Designing a minibinder against ferrous iron transport protein A

The target was ferrous iron transport protein A from Archaeoglobi, possibly a single domain of it. Its binding site combined an exposed strand with neighboring helices and loops.

Target sequence: MVTTLDSAEGKVKIMGIVGGKGFVRRLADMGLMPGKVVEVVSKGPPIVVRVMDSEIAIGRGIARKILVEVLNG

Starting minibinder, 74 residues: QPYEPDFVIVNRPDGTTVTVPANKRRIDDDGDSPVYEYELITKKGRTLTLIYDEDENPEDNGFPMDDDDIPEAQ

Computed backbone of the complex, before any changes:
Amino acid sequence: MVTTLDSAEGKVKIMGIVGGKGFVRRLADMGLMPGKVVEVVSKGPPIVVRVMDSEIAIGRGIARKILVEVLNG
Amino acid sequence: QPYEPDFVIVNRPDGTTVTVPANKRRIDDDGDSPVYEYELITKKGRTLTLIYDEDENPEDNGFPMDDDDIPEAQ
Repeated sequence: MVTTLDSAEGKVKIMGIVGGKGFVRRLADMGLMPGKVVEVVSKGPPIVVRVMDSEIAIGRGIARKILVEVLNG
Repeated sequence: QPYEPDFVIVNRPDGTTVTVPANKRRIDDDGDSPVYEYELITKKGRTLTLIYDEDENPEDNGFPMDDDDIPEAQ
């Protein structure tokens, strides 16, 4: 199921990010890039995701720009 | 963009809020609105990154943090 990050929980696969190139590049530098699996550890807001061994808090507006596929365990 | 000092809102487990110093910078964004990144170091030494767009109200997006991890108040 593909949805936006603000509606997801658990492990998700990043499918795409809607936004300007600088915004997309910064997220990718932090490990938030298409094809990557990350974990939503708090539904928030802010939505908190764990990427590698770091946590990133994402405001609801930003989370709506991040398309994810919710993964079955 | 260089970081500049600012503050973020942190939610305590009891539902109250506290303002914590953080470093803010604008992420380059050729979209509809600027996006801001905040970085702070928690009391236990964790680095947290918080990403908000300009239109978000930080008070509606307070970061949840345990009392023993909240940096010293200003």

All structures here were computed, and each effect on binding came from calculation rather than experiment.

The binder's fourth strand paired with the target's strand, with backbone hydrogen bonds from binder Thr49 and Ile51 to target Ala57, and from Ile51 to target Gly59. Alongside, target Phe23, Met30 and Ile62 offered a hydrophobic surface, while target Arg26 and Glu55 formed salt bridges with binder Glu37 and Arg46, respectively. One binder loop reached target Gly20 and Lys21, and another lay against target Pro46 and Val48.

Placed in the starting design, Ser33→Lys seemed inconsequential for predicted binding. The loop serine only grazed target Lys65, and the lysine found no lasting partner, so little was lost or gained. The starting design was retained.

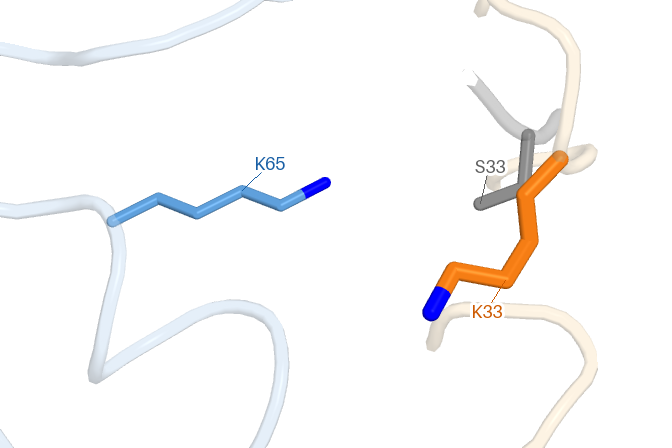
Ser33→Lys near target Lys65, with the old side chain gray, the new one orange and target residues blue. Dashes in these pictures mark polar contacts in a single prediction; some don't hold up in repeat predictions, and the text doesn't count them.

Applied to the same binder, Gly62→Pro was predicted to be neutral for binding. Proline restricts a loop far more than glycine does, but either residue merely brushed target Pro45 and Pro46. The mutation was set aside.

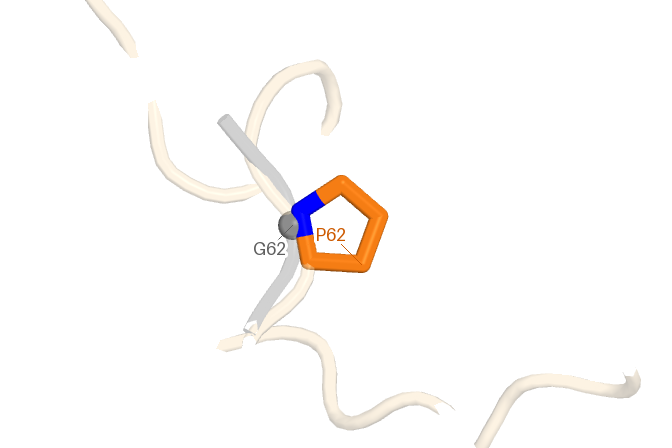
Gly62→Pro, with no target residue near enough to be drawn.

With Tyr3→Trp, Leu48→Ile and Tyr52→Phe, modelled target engagement improved. On the fourth strand, Phe52 kept the tyrosine's contact with target Gly59 and added target Pro46, plausibly because a ring without a hydroxyl suited that nonpolar neighbor. Ile48 touched target Glu55 as lightly as leucine had, and loop position 3 lost a faint contact with target Arg26. No mutation could be credited alone, and all three entered the best design so far.

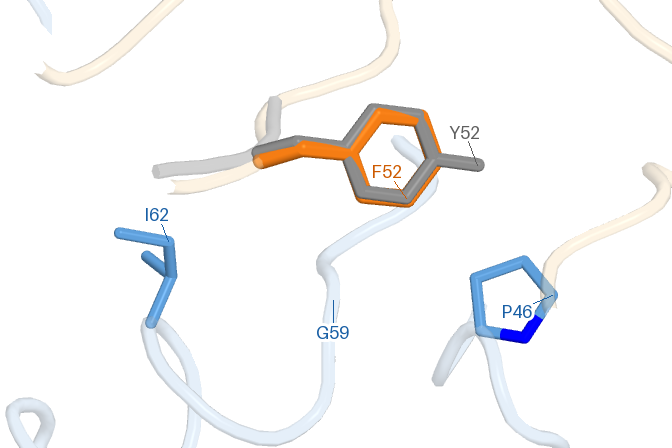
Tyr52→Phe with target Pro46, Gly59 and Ile62.

Ile51→Lys appeared strongly unfavorable to predicted binding and was discarded. The isoleucine had rested against target Met30 and Ile62 in the middle of the strand pairing. The variant could not be placed reliably on the target, probably reflecting the cost of burying a charge on a hydrophobic surface.

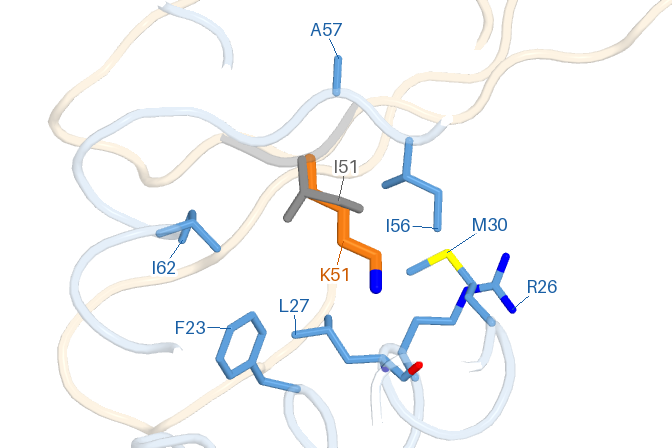
Ile51→Lys laid onto the earlier pose, with target Phe23, Met30, Ala57 and Ile62 among the residues drawn.

Together, Ile27→Asn and Ile48→Lys were predicted to be detrimental to binding. Loop residue Asn27 still lay against target Arg26 but lacked the isoleucine's backbone hydrogen bond to target Phe23. Lys48 gained a salt bridge to target Glu55 while binder Arg46 lost its own, so the new ion pair apparently just replaced an old one. Neither mutation was kept.

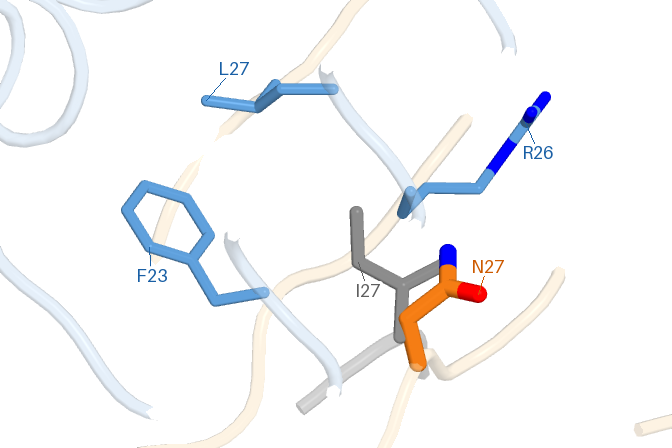
Ile27→Asn with target Phe23, Arg26 and Leu27.

The computed effect of Ile27→Ala, Asp30→Ala and Phe63→Lys was reduced engagement, and these loop mutations were dropped. Ala27 gave up the contacts with target Phe23 and Arg26, while Ala30 traded target Gly20 and Lys21 for Phe23 and Lys65. Lys63 preserved the phenylalanine's packing against target Val48 and Ala57 and paired with Glu55, but again binder Arg46 lost its bridge. The gains apparently did not cover the losses.

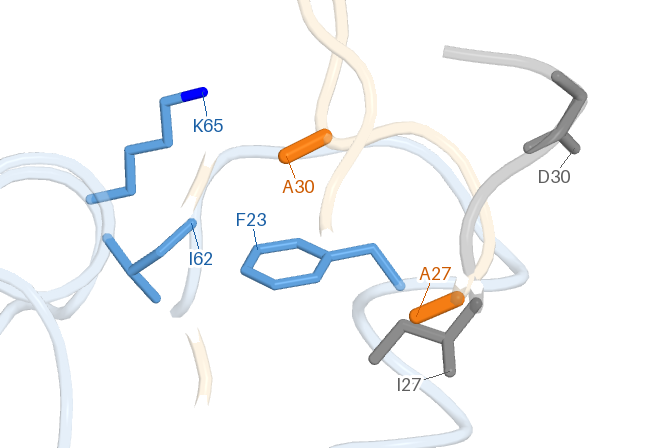
Asp30→Ala and Ile27→Ala with target Phe23, Ile62 and Lys65, the old binder laid onto the new pose.

Arg25→Asp, Ile48→Phe and Phe63→Glu seemed highly unfavorable to modelled binding and were rejected. On the second strand, Arg25 had sat near the like charge of target Arg26, so an acid there might have helped. However, Glu63 put a carboxylate where a ring had covered target Val48 and Ala57, and Phe48 added bulk near target Glu55. No dependable pose emerged, leaving the cause uncertain.

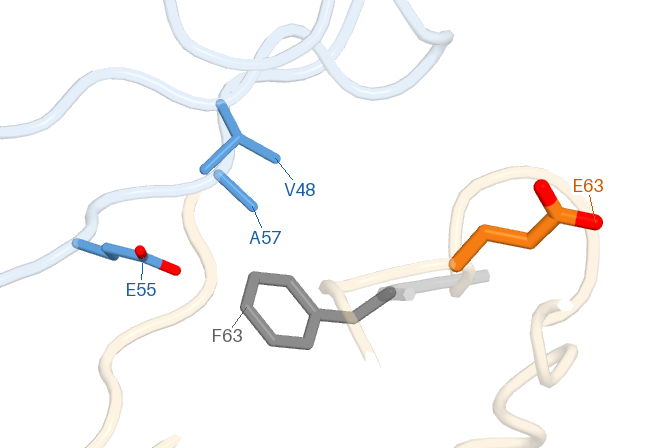
Phe63→Glu laid onto the earlier pose, with target Val48, Glu55 and Ala57.

Applied to the best design so far, Phe52→Trp and Glu56→Gln were predicted to weaken binding. The larger ring left target Pro46 and Gly59 and only skimmed Ile62. In the following loop, Glu56 had hydrogen-bonded to the backbone of target Arg60 and Gly61, whereas glutamine hardly reached Gly61. Carboxylates suit the exposed amides at the start of a helix, so lost charge, added bulk or both could have mattered. The pair was left out.

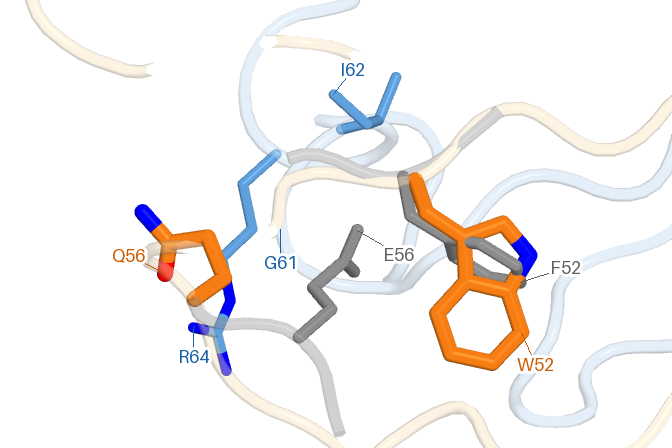
Glu56→Gln and Phe52→Trp with target Gly61, Ile62 and Arg64, the old binder laid onto the new pose.

With Gly62→Pro and Phe63→Val, computed engagement improved, and both were carried forward. Pro62 stayed at the fringe of target Pro45 and Pro46. Val63 gave up the ring's packing and just brushed target Ala57, while binder Asn61 took over from Phe52 against target Pro46. Since the proline alone had been neutral earlier, the valine or the combination may have resettled the loop, though the contacts did not clearly explain the gain.

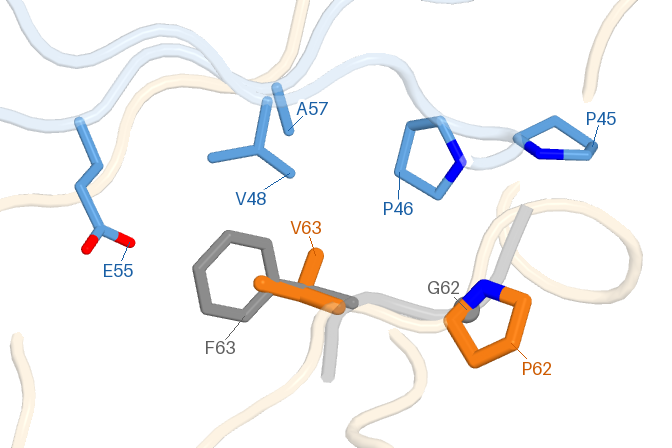
Phe63→Val and Gly62→Pro with target Pro45, Pro46, Val48 and Ala57.

Gly31→Ala with Asn61→Ile appeared very unfavorable to predicted binding. Ala31 lost the glycine's slight contact with target Gly20, and Ile61 only grazed target Pro45 and Pro46, where asparagine had sat against Pro46. Binder Thr49 also lost a backbone hydrogen bond to target Glu55. Glycine and asparagine tolerate unusual backbone angles, so either replacement might have strained its loop. Neither was adopted.

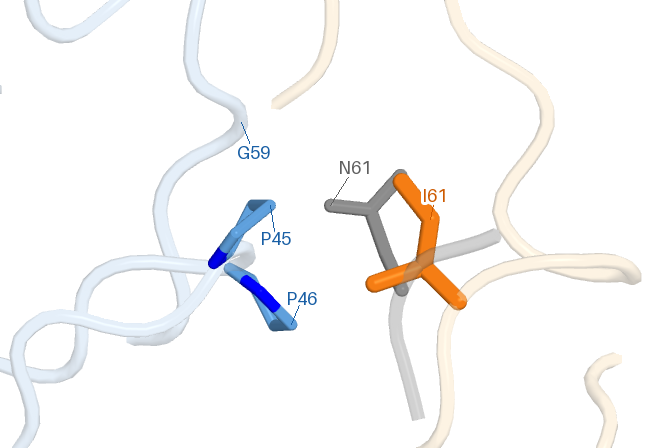
Asn61→Ile with target Pro45, Pro46 and Gly59.

Phe52→Ile, Asp60→Ile and Asn61→Val were predicted to be severely detrimental to binding and were discarded. Ile52 loosened the contact with target Gly59, Val61 lost target Pro46, and position 60 remained peripheral. Binder Thr49 gained target Ile56 but lost Met30 and the backbone bond to Glu55. A more hydrophobic loop evidently did not ensure better packing.

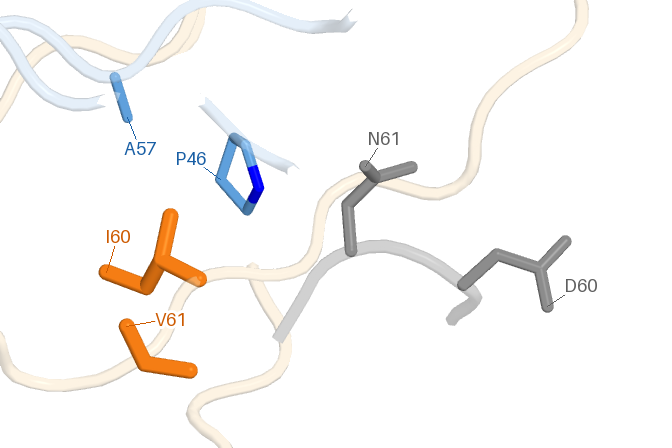
Asn61→Val and Asp60→Ile with target Pro46 and Ala57, the old binder laid onto the new pose.

The modelled effect of Phe52→Asn was reduced engagement. The ring had lain against target Gly59, whereas the small amide made only glancing contact with target Gly59 and Ile62. Glycine leaves its backbone open to a flat neighbor, and this single mutation suggested that a phenyl ring fitted there well. Phe52 stayed.

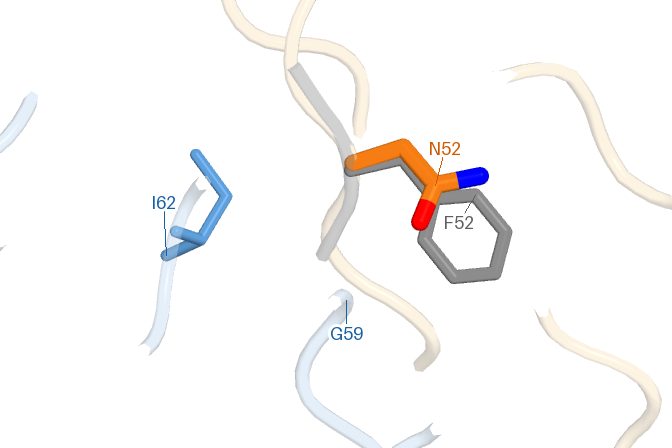
Phe52→Asn with target Gly59 and Ile62.

Placed in the best design so far, Asp30→Ser, Arg46→Asp and Ile48→Val seemed unfavorable to computed binding. Asp30's hydrogen bonds to the backbone of target Lys21 and Gly22 gave way to a backbone bond with Gly20. Strand position 46 had no stable contact before or after, and Val48 lost a light touch on target Glu55. Binder Thr49 parted from target Met30 and Glu55, perhaps indicating a shifted strand. The set was dropped.

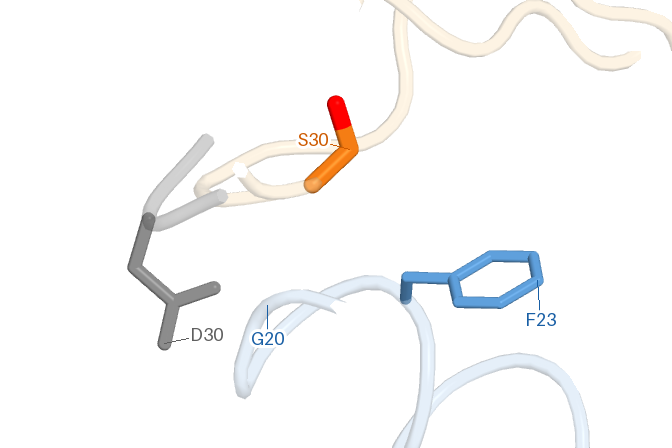
Asp30→Ser with target Gly20 and Phe23, the old binder laid onto the new pose.

Arg46→Thr, Ile48→Leu and Pro62→Gly were predicted to impair binding and were not kept. Thr46 brushed target Asp53, Leu48 lay closer against target Glu55, and Gly62 skimmed the same target prolines as before. The contacts, which if anything grew, did not explain the decline.

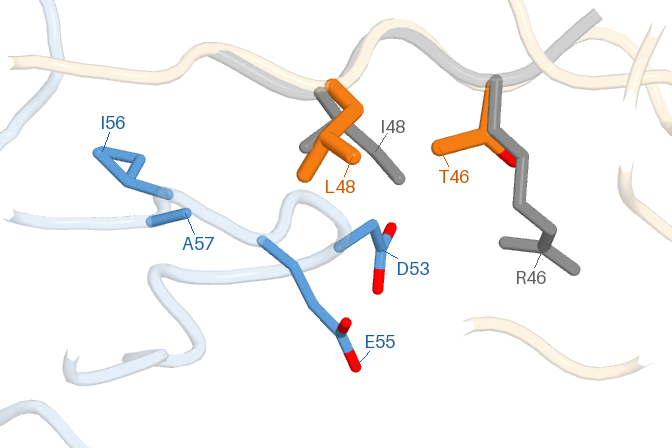
Ile48→Leu and Arg46→Thr with target Asp53, Glu55, Ile56 and Ala57.

With Asp60→Ala and Asn61→Leu, modelled engagement fell sharply. Ala60 lost a faint contact with target Pro45, and Leu61 rested on target Pro45 instead of Pro46. Isoleucine, valine and leucine at position 61 had now each accompanied a large decline, suggesting a role for the asparagine, although it was never changed alone. Both original residues stayed.

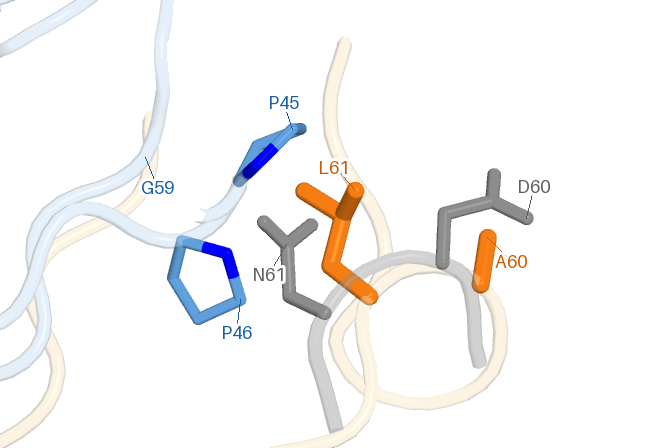
Asn61→Leu and Asp60→Ala with target Pro45, Pro46 and Gly59.

Asp30→Glu seemed inconsequential for predicted binding and was not adopted. The longer acid lost the hydrogen bonds to the backbone of target Lys21 and Gly22 and only grazed Lys21, implying that those bonds contributed little overall.

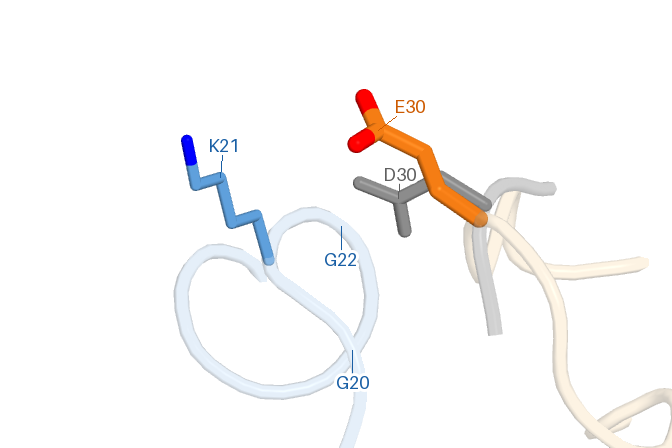
Asp30→Glu with target Gly20, Lys21 and Gly22.

Applied to this binder, Thr49→Pro was predicted to benefit binding and was kept. Proline has no amide hydrogen, and the backbone bond to target Glu55 disappeared, but its carbonyl could still pair with target Ala57. Its ring maintained the contact with target Met30 and added Ile56. Although proline often disrupts strands, nonpolar packing and a restrained backbone probably outweighed the lost bond here.

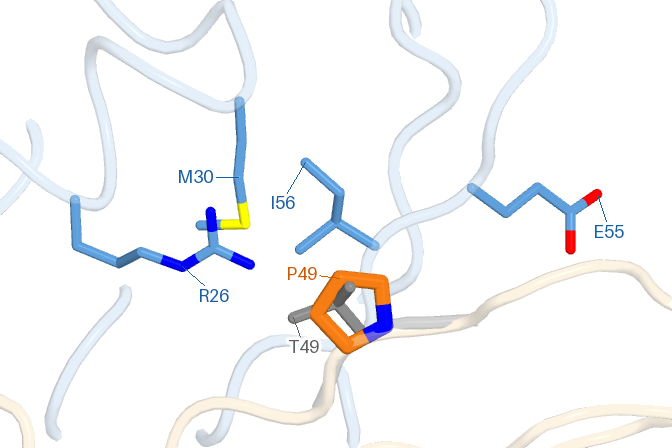
Thr49→Pro with target Arg26, Met30, Glu55 and Ile56.

This variant was the best overall, carrying Tyr3→Trp, Leu48→Ile, Thr49→Pro, Tyr52→Phe, Gly62→Pro and Phe63→Val. Its predicted binding was far better than that of the starting design, and its interface was modelled with confidence.

Final sequence: QPWEPDFVIVNRPDGTTVTVPANKRRIDDDGDSPVYEYELITKKGRTIPLIFDEDENPEDNPVPMDDDDIPEAQ

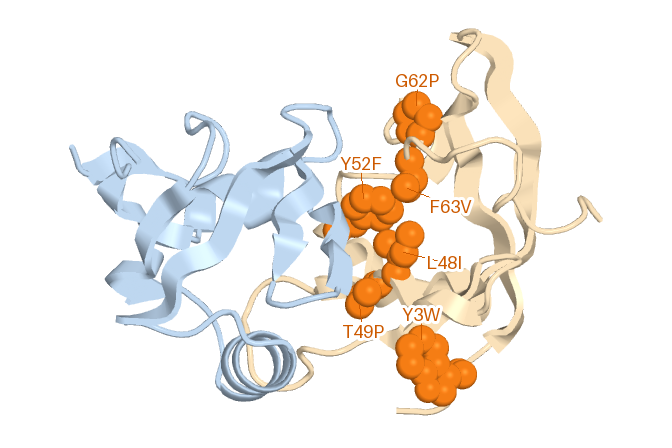
The final complex, with the target pale blue, the binder pale orange and side chains that differ from the start as orange spheres.

Against this target, the predictions favored a binder strand paired with target Ala57 and Gly59 and bearing nonpolar side chains: Pro49 against target Met30 and Ile56, Ile51 against target Met30 and Ile62, and Phe52 over target Gly59. Binder Val35 extended that cover to target Phe23, and Ile27 leaned on target Arg26. Around this core, the best design retained an acid at position 56 for the backbone of target Arg60 and Gly61, an acid at 37 for target Arg26, and a base at 46 for target Glu55. Near target Pro46, the preferred binder loop held Asn61, Pro62 and a small nonpolar Val63.

The predictions argued most directly against lysine at binder position 51 and a small polar residue at 52. Less certainly, because the mutations came in groups, they disfavored aliphatic residues at 60 and 61, charge at 63, tryptophan or isoleucine at 52, replacing Ile27 or Glu56, and a second base competing for target Glu55. Lysine at 33 and glutamate at 30 were tolerated but offered no predicted gain.